# Mutating a nanobody against a DUF1858 protein

The target was a DUF1858 domain-containing protein from an Ignavibacteria bacterium. The site combined a helical surface with neighbouring loops, offering both hydrophobic and charged side chains.

Target sequence: MLRVYKNYLIVEILRMVPSSLPFLIKKGLCGLGCIETDTDSLEAVAKRKGFSDEEIDSIVKEINRLSRNGG

Starting nanobody: QVQLVESGGGSVQAGGSLRLSCAASGSLSNIFSMAWFRQAPGKGREGVAVILLMPSYADAVKGRFTISQDNAKNTLYLQMNSLKPEDTAMYYCAARIYDPNAGPYSRGRFEWYWGQGTQVTVSS

In silico complex, binder last:
């Protein structure tokens, strides 16, 4: 089973789970197709933007749910 | 590896339109995303529009610019409407190339390749 972890680069998450792009934009984790932040890890960007550890875990869980539901 | 050739730039009055084209050739199978960037005199290069799963736009161009792609012709387009003097810049086609042999933690796995640019000049 393909699984995303919080220390993955955002660009790799987008490659693995393309349907996560609208979700990541809505969360304010990236703009403009994530090109400005996508060489940072999801965890690093989220912490920089003020997300708690619990919120980051929830984001990762949702990305993995999107992967199961059609990728 | 990949070659990108822009065309369609030129001079136009404010309020006018231009359509930029970017013909892609070479090793196209590893293109992860394509984008238009621009660089105005004395400023850094900035992203304008990106196409991945869906189009995304910089705030300054939303509602005025449209990125699109013709896969049969391997060509990326930027339709620019309601042009403003502040849109004056050199416009670059760019492709983000994915290297499948590197791991998910490697920053060098995704590289940008650039065209030579096409000038857009918008007069008042």
């Amino acid at each position: 089973m393909l699984r995303v972890y919080k220390n993955y680069l955002i660009v790799e998450i987008l490659r693995m789970v393309p349907s996560s792009l609208p979700f990541l934009i809505k969360k304010g984790l990236c703009g403009l197709g994530c090109i400005e932040t996508d060489t940072d890890s999801l965890e690093a960007v989220a912490k920089r933007k003020g997300f708690s550890d619990e919120e980051i875990d929830s984001i990762v869980k949702e990305i993995n749910r999107l992967s199961r539901n059609g990728g | 590896q990949v070659q990108l050739v822009e065309s369609g730039g030129g001079s136009v009055q404010a309020g006018g339109s231009l359509r930029l084209s970017c013909a892609a050739s070479g090793s196209l199978s590893n293109i992860f995303s394509m984008a238009w960037f621009r660089q105005a005199p004395g400023k850094g290069r900035e992203g304008v529009a990106v196409i991945l799963l869906m189009p995304s736009y910089a705030d300054a161009v939303k509602g005025r610019f449209t990125i699109s792609q013709d896969n049969a012709k391997n060509t990326l387009y930027l339709q620019m409407n309601s042009l403003k003097p502040e849109d004056t810049a050199m416009y670059y086609c760019a492709a983000r190339i994915y290297d499948p042999n590197a791991g998910p933690y490697s920053r060098g796995r995704f590289e940008w390749y650039w065209g030579q640019g096409t000038q857009v000049t918008v007069s008042s």

Numbering runs sequentially along each chain, without an antibody scheme. All structures and effects on binding came from a computer model, not from experiments.

Initially, binder F32, Y98 and F110 gathered around target R15, while binder F37, V50 and W112 lay against target I35. Binder R96 formed a salt bridge with target D38. Every mutation below was in the binder.

## Trial 1: L53F/Y105W/R107F

L53 in CDR2 grazed the target's P18 helix; in CDR3, Y105 rested on target Y8 and R107 made only glancing contacts. Computed binding hardly moved, so the starting design stayed. F53 met target L14, P18 and L21, W105 moved to N7 and L9, and F107 reached Y8, E12 and M16. Binder F110 lost target E12 and R15, perhaps cancelling those gains.

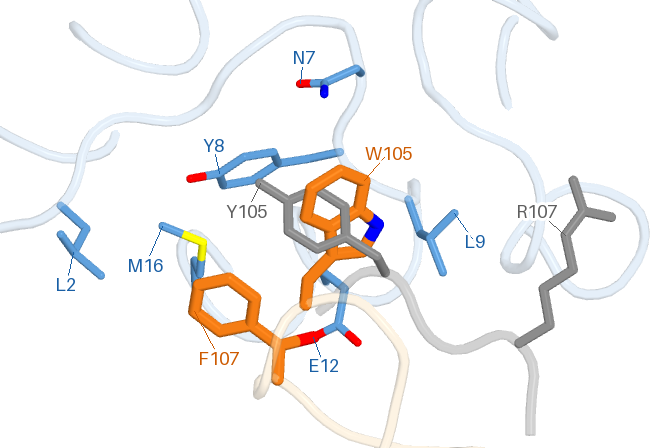
R107F and Y105W near target N7, Y8, L9 and E12, with old side chains gray, new ones orange and target residues blue. Here and below, any dashes link polar atoms that lie close in one sampled model; a bond that most other predictions lack is treated as absent in the text.

## Trial 2: R96V/Y98G/F110Y

In CDR3, R96 paired with target D38, Y98 hydrogen-bonded to R15, and F110 covered V11, E12 and R15. The variant came out far behind in the prediction and could not be placed reliably. Removing the salt bridge and a ring was plausibly costly, though no mutation was isolated.

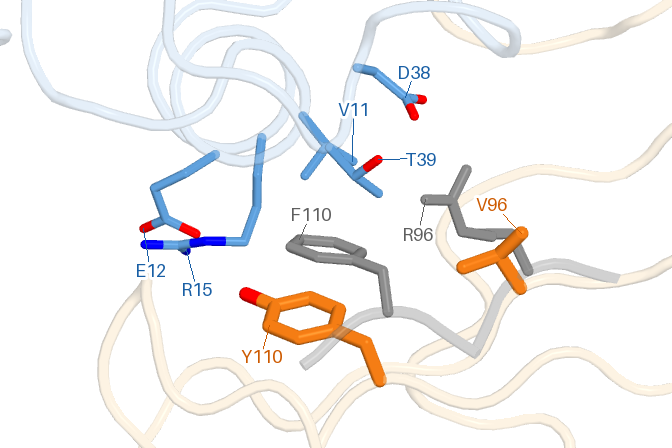
F110Y and R96V overlaid on the earlier pose, near target V11, E12, R15 and D38.

## Trial 3: L53G/Y105H

L53 skimmed target P18, S19, L21 and P22, and Y105 leaned on target Y8. The modelled interface improved, making this the running best. Neither new residue made firm contact, but the pose shifted: binder L52 gained target P18 and F37 gained G33, while F32 lost V11 and L14, and V50 lost I35. Smaller side chains may have let the nanobody settle differently.

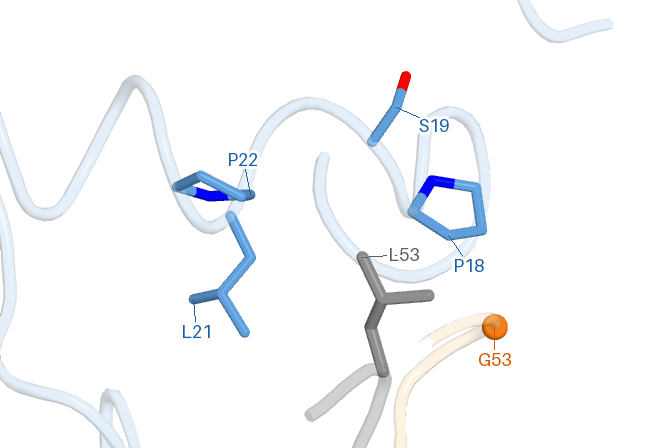
L53G beside target P18, S19, L21 and P22.

## Trial 4: S56L/Y98D/F110H

S56 in CDR2 brushed target L21, P22 and L32, while Y98 and F110 both pressed on target R15. Computed binding went down sharply, leaving no dependable pose. Aspartate might seem a natural partner for arginine, but this patch may have needed broad aromatic surfaces more than charge.

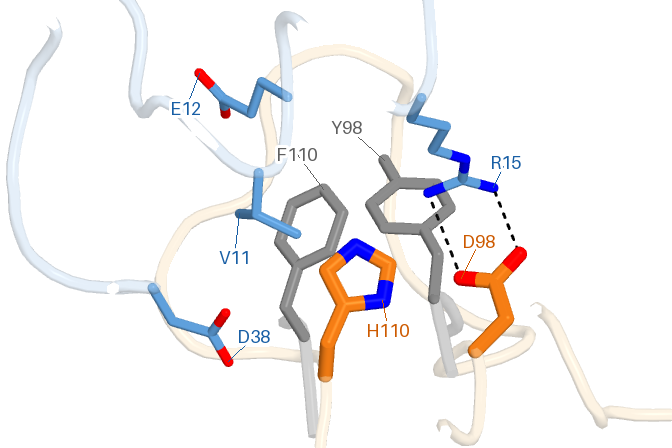
F110H and Y98D near target V11, E12, R15 and D38.

## Trial 5: F32L/L52A/S56L

F32 in CDR1 touched target R15, L52 covered target L14, P18 and L21, and S56 was marginal. By the model, this variant was much less likely to bind. Its placement was uncertain, but alanine was probably too short to cover leucine's hydrophobic patch.

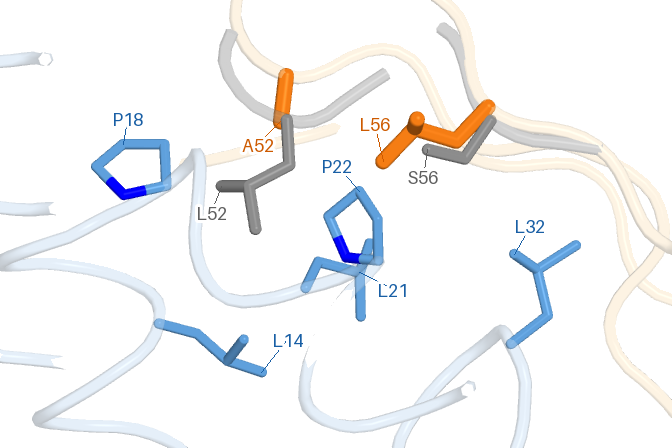
S56L and L52A overlaid on the earlier pose, near target L14, P18, L21 and L32.

## Trial 6: V50D/S56P/R107I

V50 in CDR2 sat against target L32, S56 grazed it, and R107 had no steady partner. The modelled interface deteriorated badly, and no clear pose emerged. Burying a charge against leucine is costly, and proline could also have distorted CDR2.

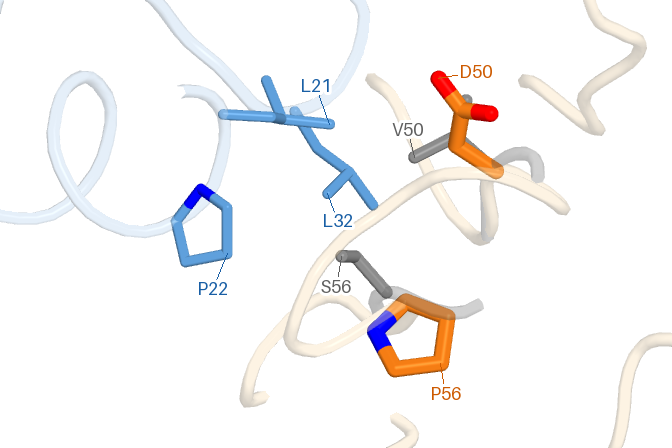
V50D and S56P overlaid on the earlier pose, near target L21, P22 and L32.

## Trial 7: I97H/P104I/F110Y

Of these CDR3 residues, only F110 consistently touched the target, at V11, E12 and R15. Computed binding went up, and the variant became the running best. Y110 kept that packing and added a hydrogen bond to R15, while H97 and I104 had no steady partners. Binder H105 now engaged target Y8 and E12, and F32 regained V11. Tyrosine's hydroxyl plausibly suited the charged surroundings, though the other mutations may have helped by reshaping the loop.

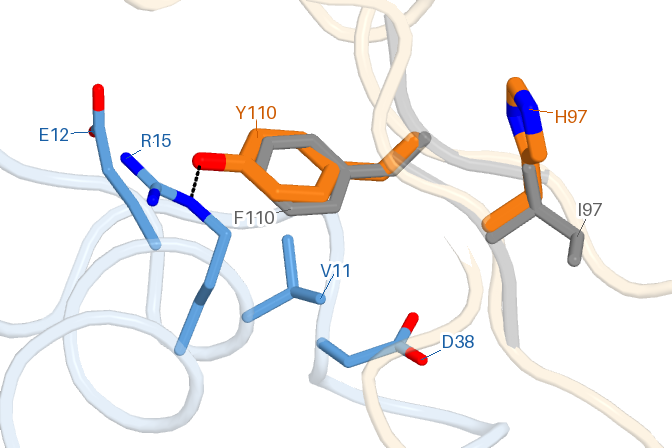
F110Y and I97H with target V11, E12, R15 and D38.

## Trial 8: S56N/R107P/G108E

R107 now hydrogen-bonded to target T39's backbone and formed a salt bridge with D40; S56 and G108 offered little contact. The prediction was about level, and the running best stood. N56 met target L21 and P107 met L9 and T39, so new packing may have offset the lost polar bonds.

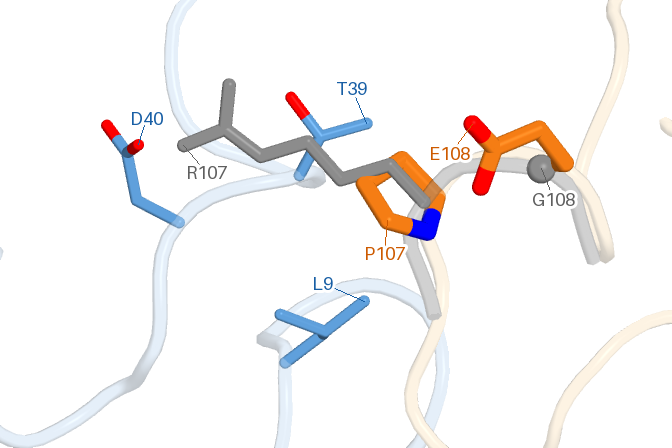
R107P and G108E near target L9, T39 and D40.

## Trial 9: H105N/R107Q

H105 touched target Y8 and E12, and R107 held T39 and D40. Computed binding stayed much the same, and the mutations were not kept. Neither amide found a steady partner, but binder R109 and Y110 formed polar bonds with target E12, possibly compensating.

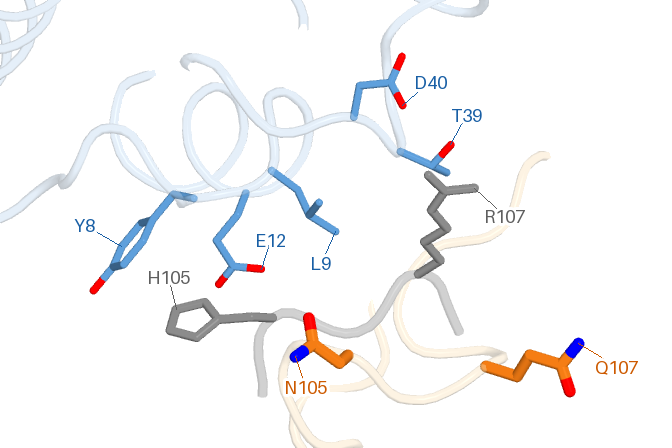
H105N and R107Q near target Y8, E12, T39 and D40.

## Trial 10: I31V/A102V/G103P

I31 in CDR1 and the two CDR3 residues lacked stable target contacts. The variant roughly tied in the prediction and was set aside. Its new side chains also stayed clear. Binder R96 gained a hydrogen bond to target G33's backbone while Y110 lost R15, perhaps an even trade.

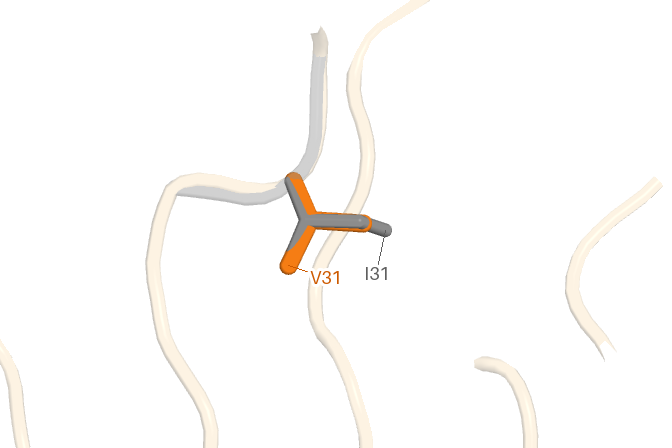
I31V, with no target residue close enough to draw.

## Trial 11: M54Q/N101S/G103P

Neither M54 in CDR2 nor N101 and G103 in CDR3 held the target. The modelled interface was essentially unchanged, as was the running best. The replacements found no partners, and losing binder Y110's hydrogen bond to target R15 apparently mattered little.

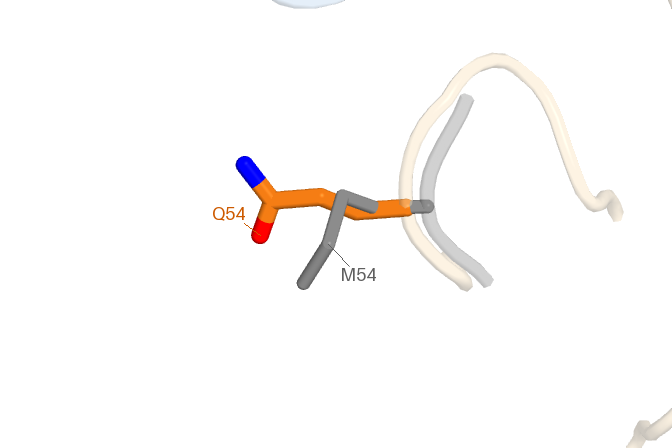
M54Q, with no target residue within drawing range.

## Trial 12: S56A/R107Q/Y110Q

S56 was peripheral, R107 held target T39 and D40, and Y110 covered V11, E12 and R15. Computed binding fell steeply, with no trustworthy pose. Because trial 9 had tolerated R107Q, loss of the ring at 110 was the likeliest cause.

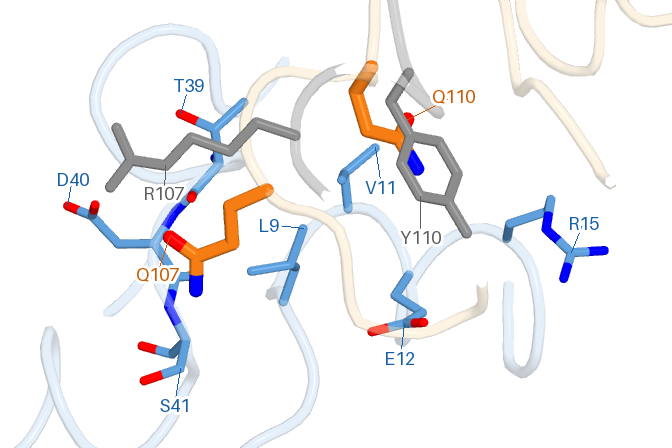
Y110Q and R107Q overlaid on the earlier pose, near target V11, E12, R15, T39 and D40.

## Trial 13: N101S/A102V/G108K

None of these CDR3 residues steadily touched the target. The variant came out ahead in the prediction and became the running best. The replacements made no steady contacts either, but binder I104 reached target Y8 and E12, and H105 reached N7. Meanwhile H105 lost its hydrogen bond to E12, and Y110 left R15. An indirect effect on loop shape was possible; the contacts did not clearly explain the gain.

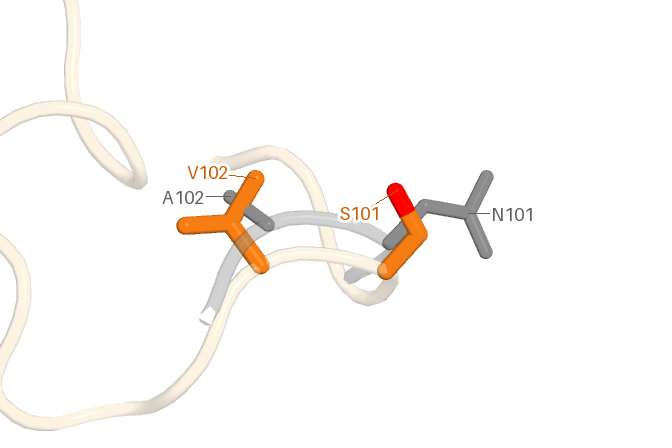
N101S and A102V, with no target residue near enough to show.

## Trial 14: F32Y/Y57N/R107Y

F32 lay on target V11 and R15, Y57 in CDR2 brushed L32, and R107 held T39 and D40. The model judged binding far less likely. Y32 kept only R15, Y107 kept only packing against T39, and N57 remained marginal. Binder R109 also lost its salt bridge with target E12, so reduced packing and charge pairing may both have hurt.

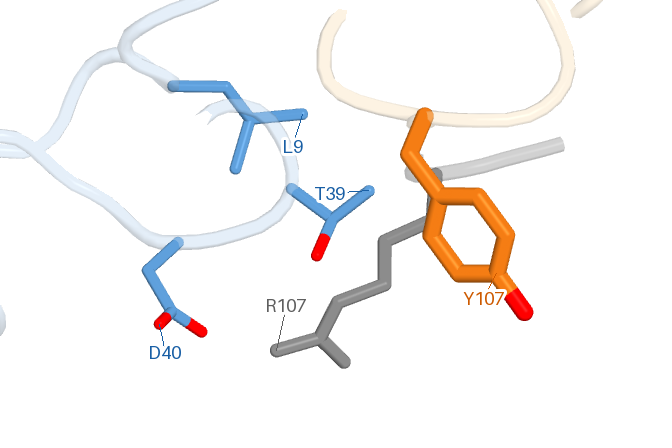
R107Y beside target L9, T39 and D40.

## Trial 15: G53R/Y110N

G53 just reached target P18, while Y110 covered target L9, V11 and E12 and hydrogen-bonded to E12. The variant fell far behind in the prediction, without a reliable pose. Asparagine probably could not replace the ring's surface, and arginine may have crowded the helix.

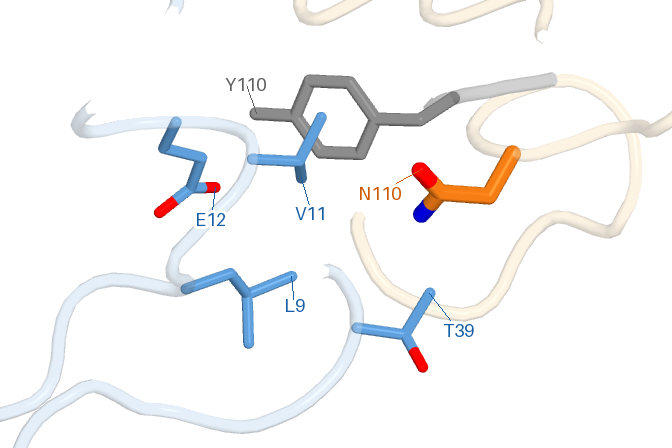
Y110N near target L9, V11, E12 and T39.

## Trial 16: G53T/R96K

G53 skimmed target P18; R96 lay against target V11 and paired with D38. The modelled interface deteriorated greatly. K96 preserved the salt bridge but not the V11 contact. T53 met P18 as binder L52 lost it, and W114 lost target I35. Despite some gains elsewhere, charge alone may not have replaced arginine's shape, or threonine may have disturbed the fit.

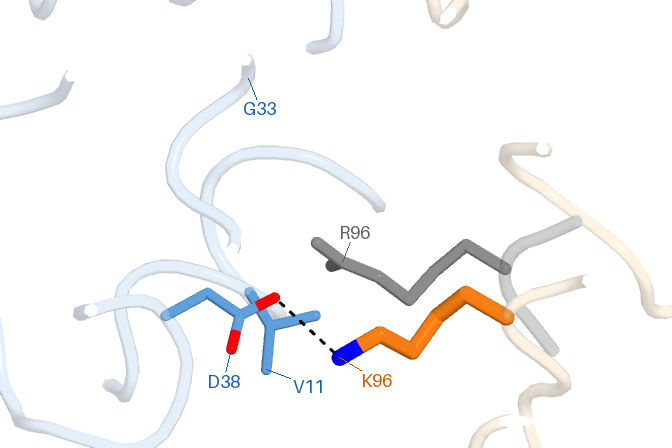
R96K near target V11, G33 and D38.

## Trial 17: F32L/H105Q/R107P

F32 touched target V11 and R15, H105 touched N7 and Y8, and R107 held T39 and D40. Computed binding dropped a long way. L32 retained only R15, Q105 made glancing contacts, and P107 simply rested on T39. Earlier trials had tolerated changes at 105 and 107, casting suspicion on F32L without proving it responsible.

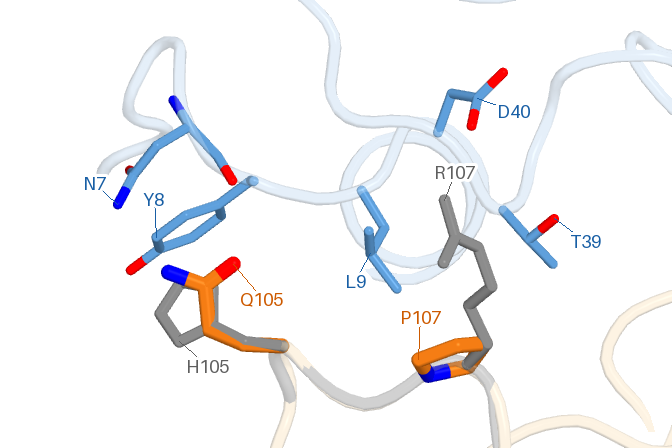
R107P and H105Q near target N7, Y8, T39 and D40.

## The final design and what the target wants

The best design came from trial 13 and carried L53G/I97H/N101S/A102V/P104I/Y105H/G108K/F110Y. Its interface was confidently modelled, and it finished far ahead of the start in the prediction.

Final sequence: QVQLVESGGGSVQAGGSLRLSCAASGSLSNIFSMAWFRQAPGKGREGVAVILGMPSYADAVKGRFTISQDNAKNTLYLQMNSLKPEDTAMYYCAARHYDPSVGIHSRKRYEWYWGQGTQVTVSS

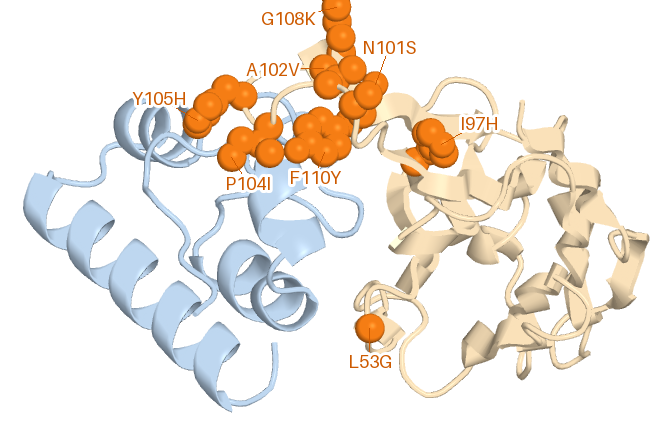
The final complex, with the target pale blue, the binder pale orange and mutated side chains as orange spheres.

The predictions favored aromatic binder residues around target V11, E12 and R15: F32, Y98 and tyrosine or phenylalanine at 110. They favored arginine at 96, reaching both target D38 and V11. Hydrophobic packing carried much of the rest, with binder L52 on target L14, P18 and L21, V50 on L32, and F37, W112 and W114 around I35.

Glycine at binder position 53 accompanied the preferred pose, while 105 and 107 accepted several chemistries. Although mutations were always tested in groups, the predictions argued against replacing F32 or R96, shrinking L52, putting a charge at 50, or giving up the large rings at 98 and 110.